The target is an iron-sulfur cluster biosynthesis family protein from Bacillaceae.

Target sequence: MNIQITKSAFSELSNRSNTFLDNYLSLKYDIDGCGCVVSGVIHLVEVELTEIEESLVLAKSNLPNVKVVYERQYEWVYDDDMLIDYESKVNSFILKSSNQIFNPRMKFIQEG

Starting antibody Fv, numbered sequentially along each chain: VH: EVQLQQSGAELVRPGALVKLSCKASGFPLRASEIHWVKQRPEQGLELIGWILAGFRELIYDPKFQDKASITADTSSNTAYLQLSSLTSEDTAVYYCARLKSVLNLYWGQGTTLTVSS VL: DIKMTQSPSSMSASLGESVTITCKASRDIDNFLSWYQQKPWKSPKTLIYYTNKLKDGVPSRFSGSGSGQDYSLTISSLESDDTATYYCLQGYTTPFTFGSGTKLELK

Co-folded model of the target and the binder:
Amino acid sequence: MNIQITKSAFSELSNRSNTFLDNYLSLKYDIDGCGCVVSGVIHLVEVELTEIEESLVLAKSNLPNVKVVYERQYEWVYDDDMLIDYESKVNSFILKSSNQIFNPRMKFIQEG
Amino acid sequence: EVQLQQSGAELVRPGALVKLSCKASGFPLRASEIHWVKQRPEQGLELIGWILAGFRELIYDPKFQDKASITADTSSNTAYLQLSSLTSEDTAVYYCARLKSVLNLYWGQGTTLTVSS
Amino acid sequence: DIKMTQSPSSMSASLGESVTITCKASRDIDNFLSWYQQKPWKSPKTLIYYTNKLKDGVPSRFSGSGSGQDYSLTISSLESDDTATYYCLQGYTTPFTFGSGTKLELK
């Protein structure tokens, strides 16, 4: 997976977190309590990683200082070329590709 | 606080191979970028490359691609720089550094390598 | 590769003066630049990261600025302890590349 982080997304991440560049950004595919795999919602989660599980894959980011990971078992959810953008009018991140919008209102969650 | 401890000075002959170590303390090396930097006597700093061991991500500056091999042992929390086919041009101080944020480097104390016939 | 043109290569200045050291990148590096100080026989130390963020424990008389291709380190109220070589480093794209260094001596 290649991932583009726009200047607006980077700026908003920097506004919300003083630590995200010391940590990882995870694209987490959250399956709600009904267990419907195709109905999952993607969140952007800042995580501190002390263990690297085989289930995590490092995405190739346009910004080498921003480390983005995703779950190997959910690679089928994403396109090869992804974009993280930010829309200030709705205070939400956007996850999309040239082909589709994956989440027009993606939450950024800081663990901890 | 000093988080990186490098191995001691080396005196080696031309054509030999040497392996320099950089032991991390207080953080998991497997999830951190470790950079290697060369400094020849009275010269500037040159980036050799870096490793992110937990994801097997490894980057070299092209001019070091055939000279250097960067590895890590996550069980001992130690990164390594191996230099092969040593010449007098390899006489230098070698630093490891942990990257945080945007190029906020935490430097080791350096290892002096002398290549002498 | 991004080339970093650092100037001047050396300079002398008097105690209490202010000096400015510059780095010019061969392309826009979007503020992914940091500054390091190296005293004789010592490891480098980070002074400033991400253009203008002062590392903890560094005196506030050190400051960084710039954008795009043009970046500066300013040292105000020079002290004798500031005798060192100063380097910039870009981290916008790999391989990350250092400037050639600026040797600062106090008269």

All structures and binding effects described here are predicted by computation, and none has been measured.

Trial 1 combines heavy S101F, light F32D and light Y50H. The backbone of heavy Ser101 hydrogen-bonds to target Asp22, light Phe32 lies against target Phe10, Leu63 and Asn65, and light Tyr50 also meets target Phe10. The variant is a far poorer predicted binder than the starting design, which remains the baseline. It cannot be placed reliably on the target, but putting a charge against hydrophobic side chains is a plausible cost.

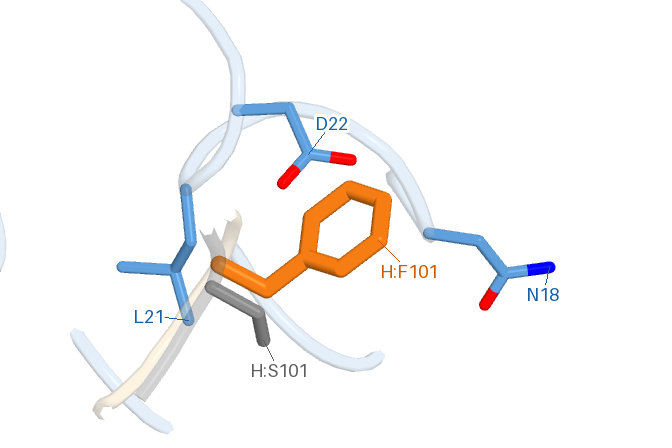
Heavy S101F is overlaid on the earlier pose, with the old side chain gray, the new one orange and target Asn18, Leu21 and Asp22 blue. These views use one predicted model apiece and draw its polar contacts as dashes; the text counts only contacts that most of the models share.

Trial 2 pairs heavy A31I with light F32L. Heavy Ala31 touches target Ile52 and makes a backbone hydrogen bond to target Tyr24, while light Phe32 covers the patch around target Phe10. The result is a poorer predicted binder. Isoleucine keeps both of alanine's contacts, but leucine only grazes target Phe10 and Asn65, suggesting that the lost ring matters.

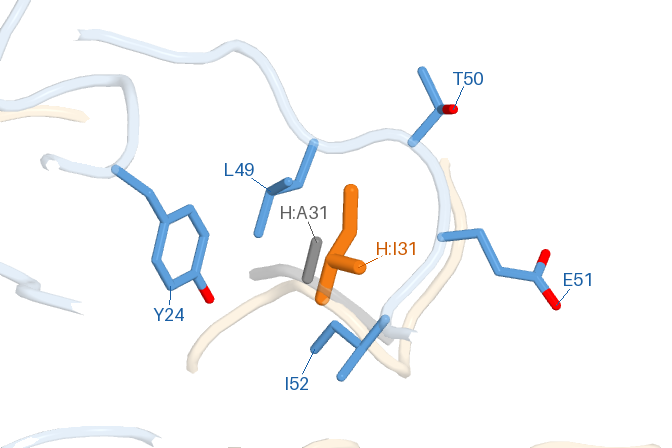
Heavy A31I is shown with target Tyr24, Leu49 and Ile52.

Trial 3 makes the swaps heavy R30D, heavy S101Y and light Y92L. The old residues respectively form a salt bridge with target Glu51, bond to target Asp22 and rest on target Leu63. Predicted binding is about the same. Tyrosine leans on target Asp22, while aspartate and leucine make only marginal contact, so neither the bridge nor the light-chain ring appears essential.

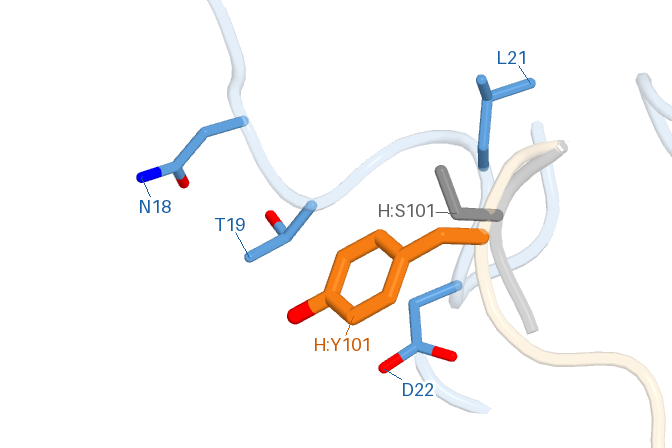
Heavy S101Y is shown near target Asn18, Leu21 and Asp22.

Trial 4 tests heavy S101N and light G91I, where the old backbones bond to target Asp22 and Asn65, respectively. This gives a comparable predicted binder, and the baseline stands. Asparagine hydrogen-bonds to target Asp22. Isoleucine loses the bond to target Asn65, but heavy Lys100 now meets that residue, perhaps compensating.

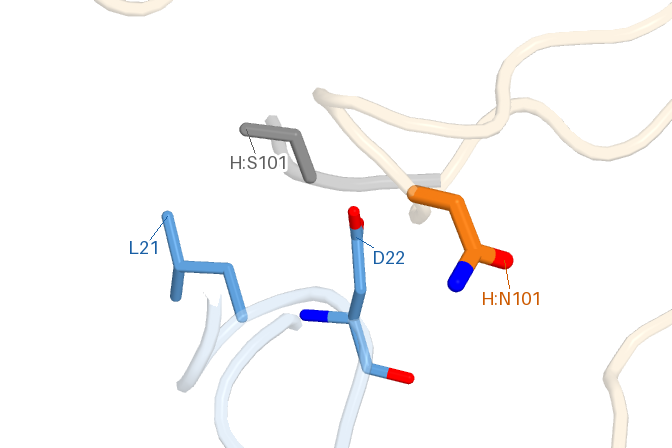
Heavy S101N is shown beside target Leu21 and Asp22.

Trial 5 joins heavy S101H, at the serine bonded to target Asp22, with light F32L, at the ring over target Phe10. A poorer predicted binder results. Histidine keeps the backbone bond and adds another hydrogen bond and packing with target Asp22, yet leucine again scarcely reaches target Phe10 and Asn65. As the swap shared with trial 2, light F32L is the likelier cause.

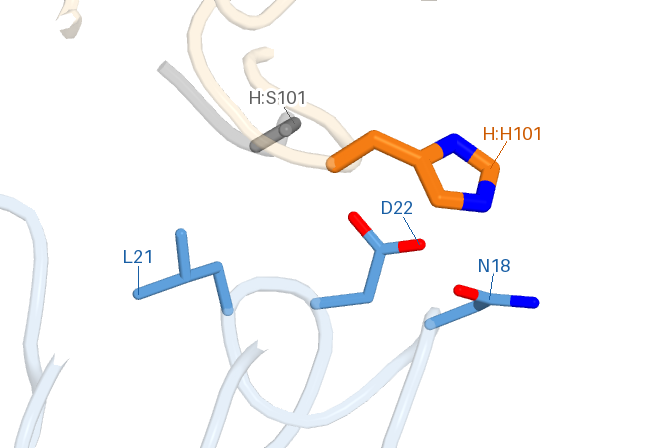
Heavy S101H appears with target Asn18, Leu21 and Asp22.

Trial 6 combines heavy A31I, heavy F55L and light Y92I. Heavy Phe55 nestles among target Tyr24, Ile52, Leu56, Val57, Leu58 and Val69. Heavy Ala31 shares the first two partners, and light Tyr92 touches target Leu63. The variant is a poorer predicted binder. The pose shifts, with heavy Leu55 now against target Leu58, Ala59 and Lys60. Heavy Ile31 adds packing with target Tyr24, and light Ile92 makes little contact. Leucine may be too small to fill the ring's hydrophobic site.

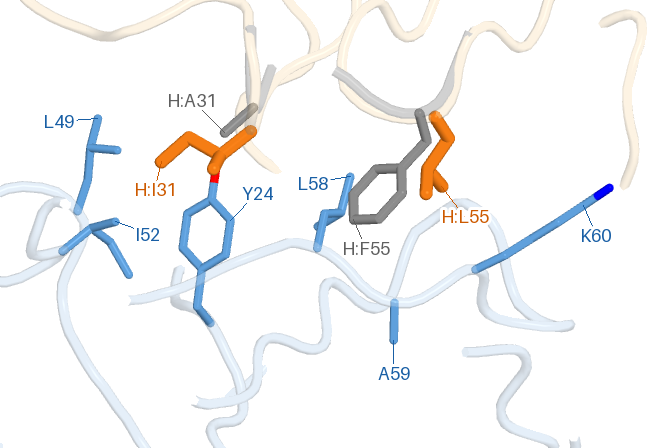
Heavy F55L and A31I are shown with target Tyr24, Ile52, Leu58 and Lys60, with the old binder overlaid on the new pose.

Trial 7 introduces heavy P28V, heavy L52R and light F96L. The proline meets target Thr50, the leucine brushes target Tyr24, Leu58 and Lys67, and the phenylalanine rests on target Pro64. Together the swaps make a poorer predicted binder. Arginine bonds to the backbone of target Pro64, but the other two positions lose steady contact, and heavy Ala31 loses its bond to target Tyr24. These losses seem to outweigh the gain.

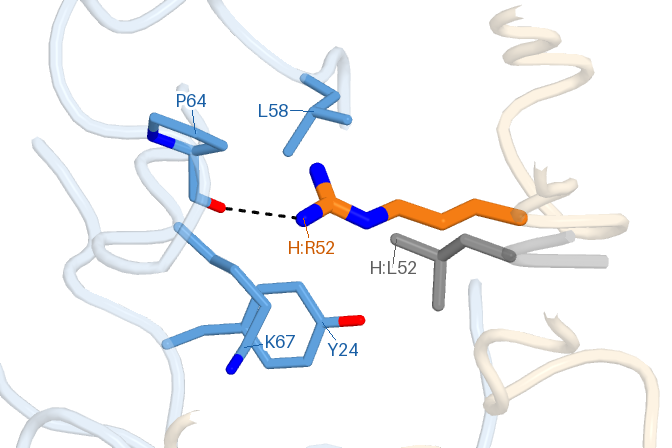
Heavy L52R is shown among target Tyr24, Leu58, Pro64 and Lys67.

Trial 8 pairs heavy A31V with heavy G54R. The alanine contacts target Tyr24 and Ile52, and the glycine only skims the latter. The variant is a better predicted binder, and both swaps enter the baseline. Valine keeps alanine's contacts and reaches target Leu49. Arginine bonds to the backbones of target Glu53, Glu54 and Leu56 and forms a salt bridge with target Glu54, though it lies near the like-charged target Arg72. Either the added packing or the hold on this acidic loop could explain the gain.

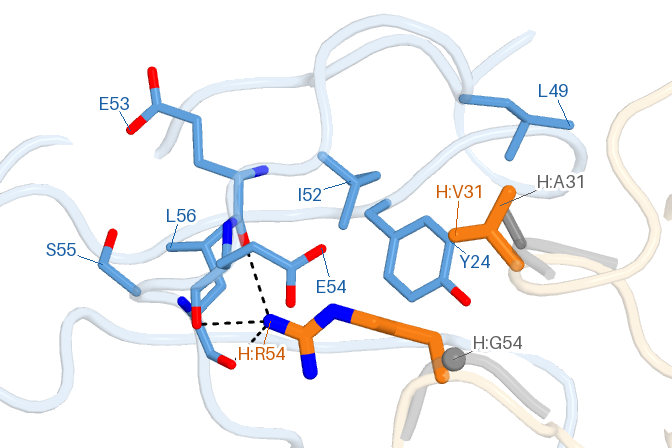
Heavy A31V and G54R appear with target Tyr24, Leu49 and Ile52 through Leu56.

Trial 9 tests heavy S101F, heavy L103W and light D30S. The old residues respectively bond to target Asp22, graze target Asn65 and form a salt bridge with target Lys7. This is a poorer predicted binder than the new baseline. Phenylalanine engages target Leu21 and Asp22, and tryptophan meets target Asn65. However, light Ser30 hardly reaches target Lys7 and light Phe32 leaves target Phe10, so a loosened light chain may be responsible.

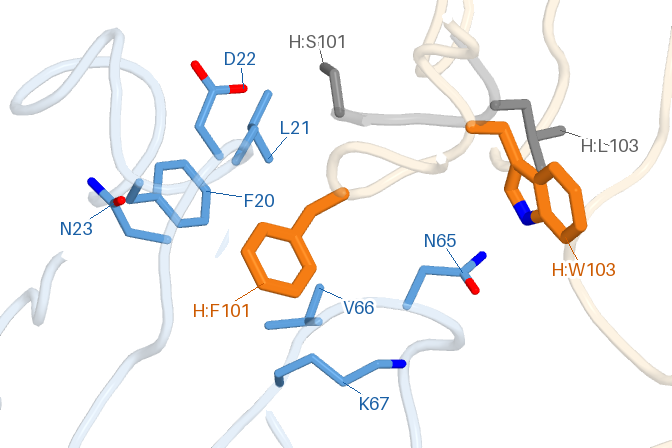
Heavy S101F and L103W are shown with target Leu21, Asp22 and Asn65.

Trial 10 makes light D28W and light Y50M, replacing an aspartate at the fringe of target Lys7 and a tyrosine against target Phe10. The pair yields a poorer predicted binder. Methionine retains the tyrosine's contact, but tryptophan finds no steady partner. Packing lost elsewhere, with target Lys7, Leu49 and Pro64, may contribute.

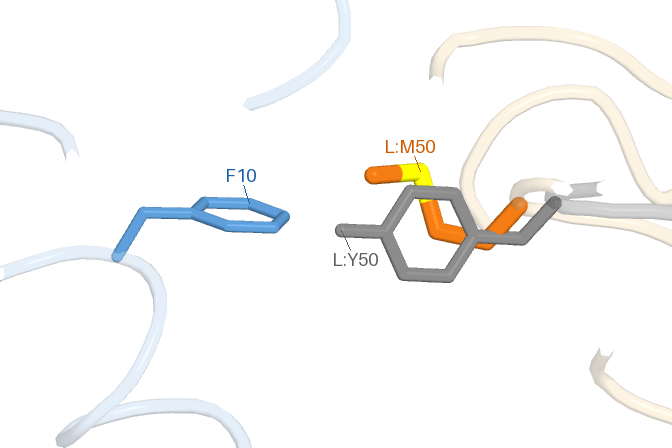
Light Y50M is shown beside target Phe10.

Trial 11 combines heavy V31D and heavy V102F. The first valine contacts target Tyr24, Leu49 and Ile52, and the second lightly touches target Leu21 and Asn65. The outcome is a poorer predicted binder. Phenylalanine packs more fully against its two neighbours, but aspartate barely engages the target, and heavy Arg54 loses bonds to the acidic loop. A carboxylate probably suits the nonpolar surroundings of heavy position 31 badly.

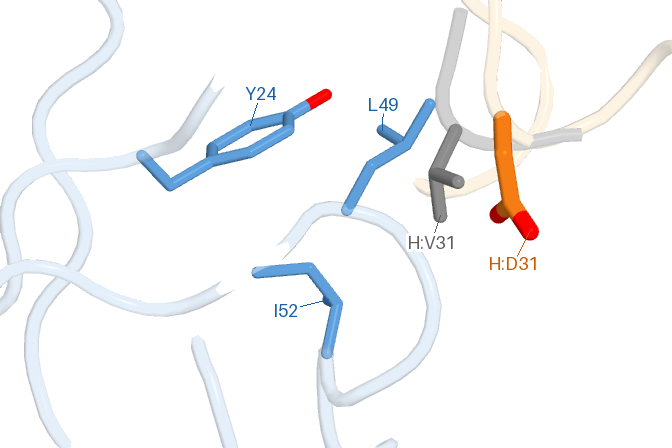
Heavy V31D is shown with target Tyr24, Leu49 and Ile52.

Trial 12 introduces heavy R54T, heavy L103V and light T94L. The old arginine holds the target's acidic loop, the leucine brushes target Asn65, and the threonine meets target Pro64. Predicted binding is essentially unchanged, so the baseline stays. Heavy Thr54 has no steady contact, heavy Val103 makes a backbone bond to target Asn65, and light Leu94 stays on target Pro64. Heavy Arg30 also gains a bond to the backbone of target Ile52. Either the gains compensate, or heavy Arg54 matters less than its contacts suggest.

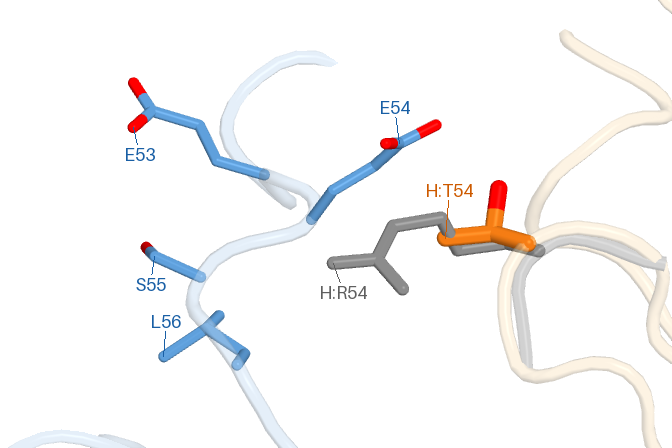
Heavy R54T appears beside target Glu53 through Leu56.

Trial 13 tests heavy F55I, heavy S101N and light Y92H. The phenylalanine fills the hydrophobic site by target Tyr24, the serine bonds to target Asp22, and the tyrosine skims target Asn62 through Pro64. The variant is a far poorer predicted binder. Asparagine still bonds to target Asp22 and histidine meets target Leu63, but isoleucine keeps only target Leu58, and heavy Val31 loses its backbone bond. Since heavy S101N is tolerated in trial 4, the missing phenyl ring is the leading suspect.

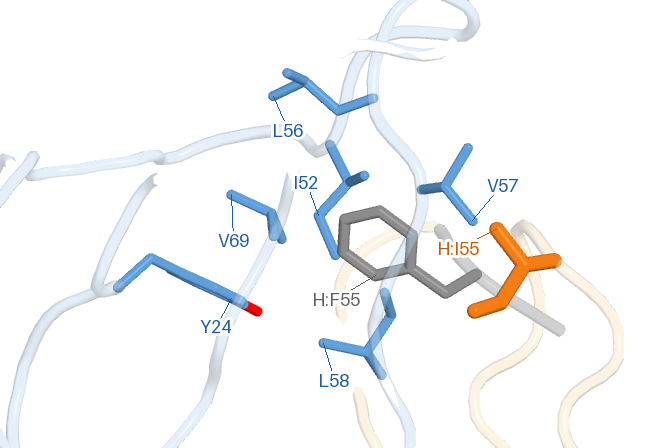
Heavy F55I is shown among target Tyr24, Ile52, Val57, Leu58 and Val69.

Trial 14 combines heavy P28L, light F32Y and light Y92F. The old residues respectively touch target Leu49, cover target Phe10 and Leu63, and skim target Asn62 through Pro64. A far poorer predicted binder emerges. Light Tyr32 sits against target Pro64 and Asn65 instead, heavy Leu28 meets target Thr50, and light Phe92 makes little contact. The added hydroxyl may displace the ring from its hydrophobic patch, though no swap is isolated.

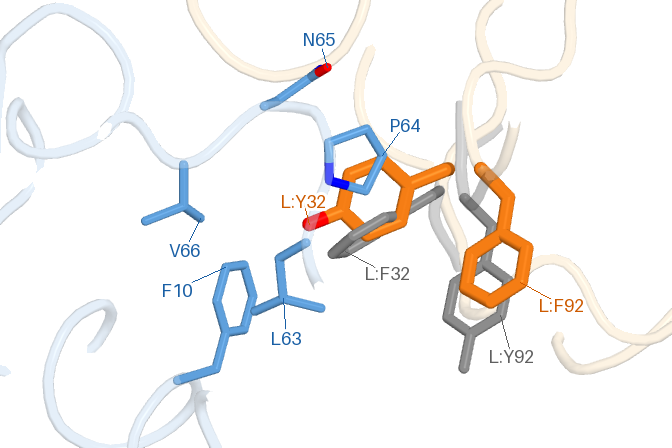
Light F32Y and Y92F are shown with target Phe10, Leu63, Pro64 and Asn65.

Trial 15 makes heavy V31L, heavy L99N and light Y92F. The valine contacts target Tyr24, Leu49 and Ile52, while the old leucine and tyrosine only graze the target loop from Asn62 to Asn65. This is a better predicted binder, and all three swaps are carried forward. Asparagine hydrogen-bonds to target Asn65, phenylalanine settles on target Leu63, and heavy Glu33 and Glu57 gain salt bridges with target Lys67. Heavy Leu31 loses most of valine's contact, so the benefit probably comes from better-matched chemistry along that loop.

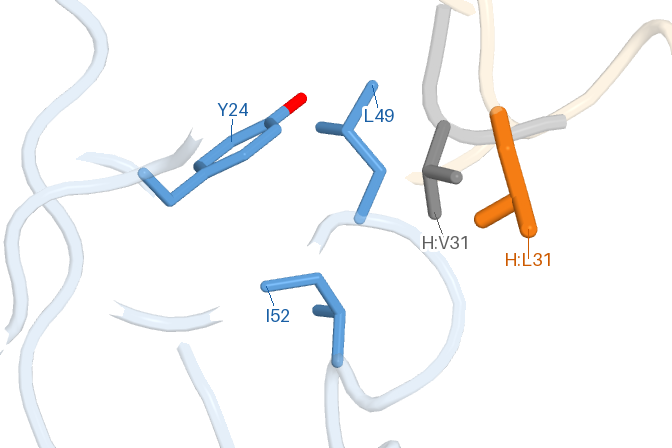
Heavy V31L is shown with target Tyr24, Leu49 and Ile52.

Trial 16 tests light D30L alone, replacing an aspartate that forms a salt bridge with target Lys7. The swap gives a better predicted binder and joins the baseline. Leucine lies against target Lys7 and Phe10, while light Phe32 trades target Val66 for target Leu21. Covering the aromatic ring and the lysine's hydrocarbon stem appears to be worth more than the charge pair.

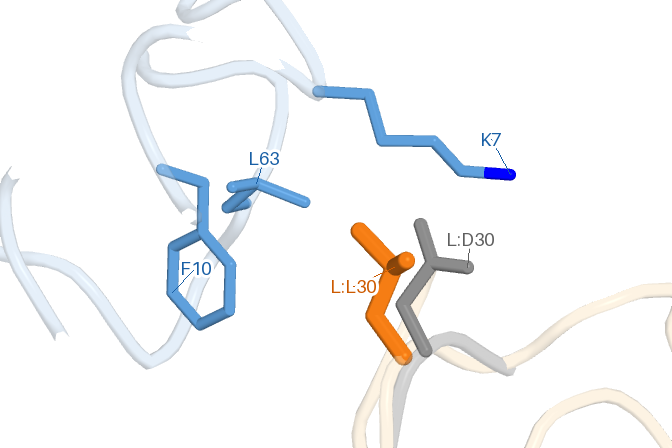
Light D30L is shown with target Lys7, Phe10 and Leu63.

The best design overall carries heavy A31L, G54R and L99N with light D30L and Y92F. It is a far better predicted binder than the start, and its interface is modelled with confidence.

Final sequence: VH: EVQLQQSGAELVRPGALVKLSCKASGFPLRLSEIHWVKQRPEQGLELIGWILARFRELIYDPKFQDKASITADTSSNTAYLQLSSLTSEDTAVYYCARNKSVLNLYWGQGTTLTVSS VL: DIKMTQSPSSMSASLGESVTITCKASRDILNFLSWYQQKPWKSPKTLIYYTNKLKDGVPSRFSGSGSGQDYSLTISSLESDDTATYYCLQGFTTPFTFGSGTKLELK

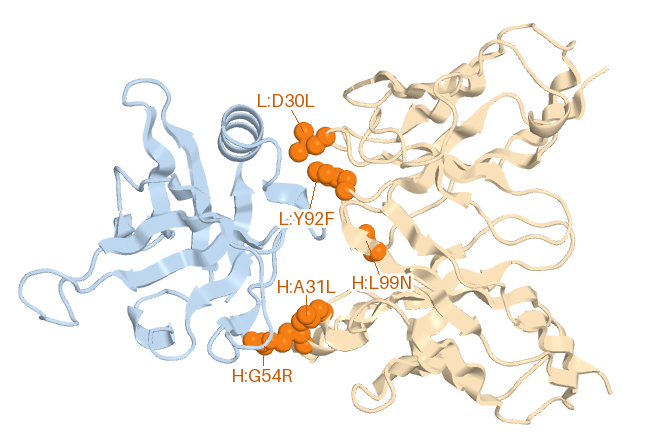
The final complex is shown with the target pale blue, the binder pale orange and the side chains that differ from the start as orange spheres.

For this target, the predictions favor two phenylalanine anchors: heavy Phe55 among target Tyr24, Leu49, Val57, Leu58 and Val69, and light Phe32 against target Phe10, Leu21 and Asn65. Every variant replacing either is a poorer predicted binder, although each carries other swaps too. Leucine at light 30 extends the hydrophobic cover and is the only gain traced to a single swap. Light Phe92 and Phe96 add nonpolar contact with target Leu63 and Pro64.

Around these, the favored design matches polar groups: heavy Asn99 with target Asn65, heavy Glu33 and Glu57 with target Lys67, and heavy Arg30 and Arg54 with the acidic loop, though neither arginine appears indispensable. Heavy 101 tolerates serine, asparagine or tyrosine beside target Asp22. The predictions argue against aspartate at heavy 31, against aliphatic replacements for either anchor, and against a charge or even an added hydroxyl at light 32.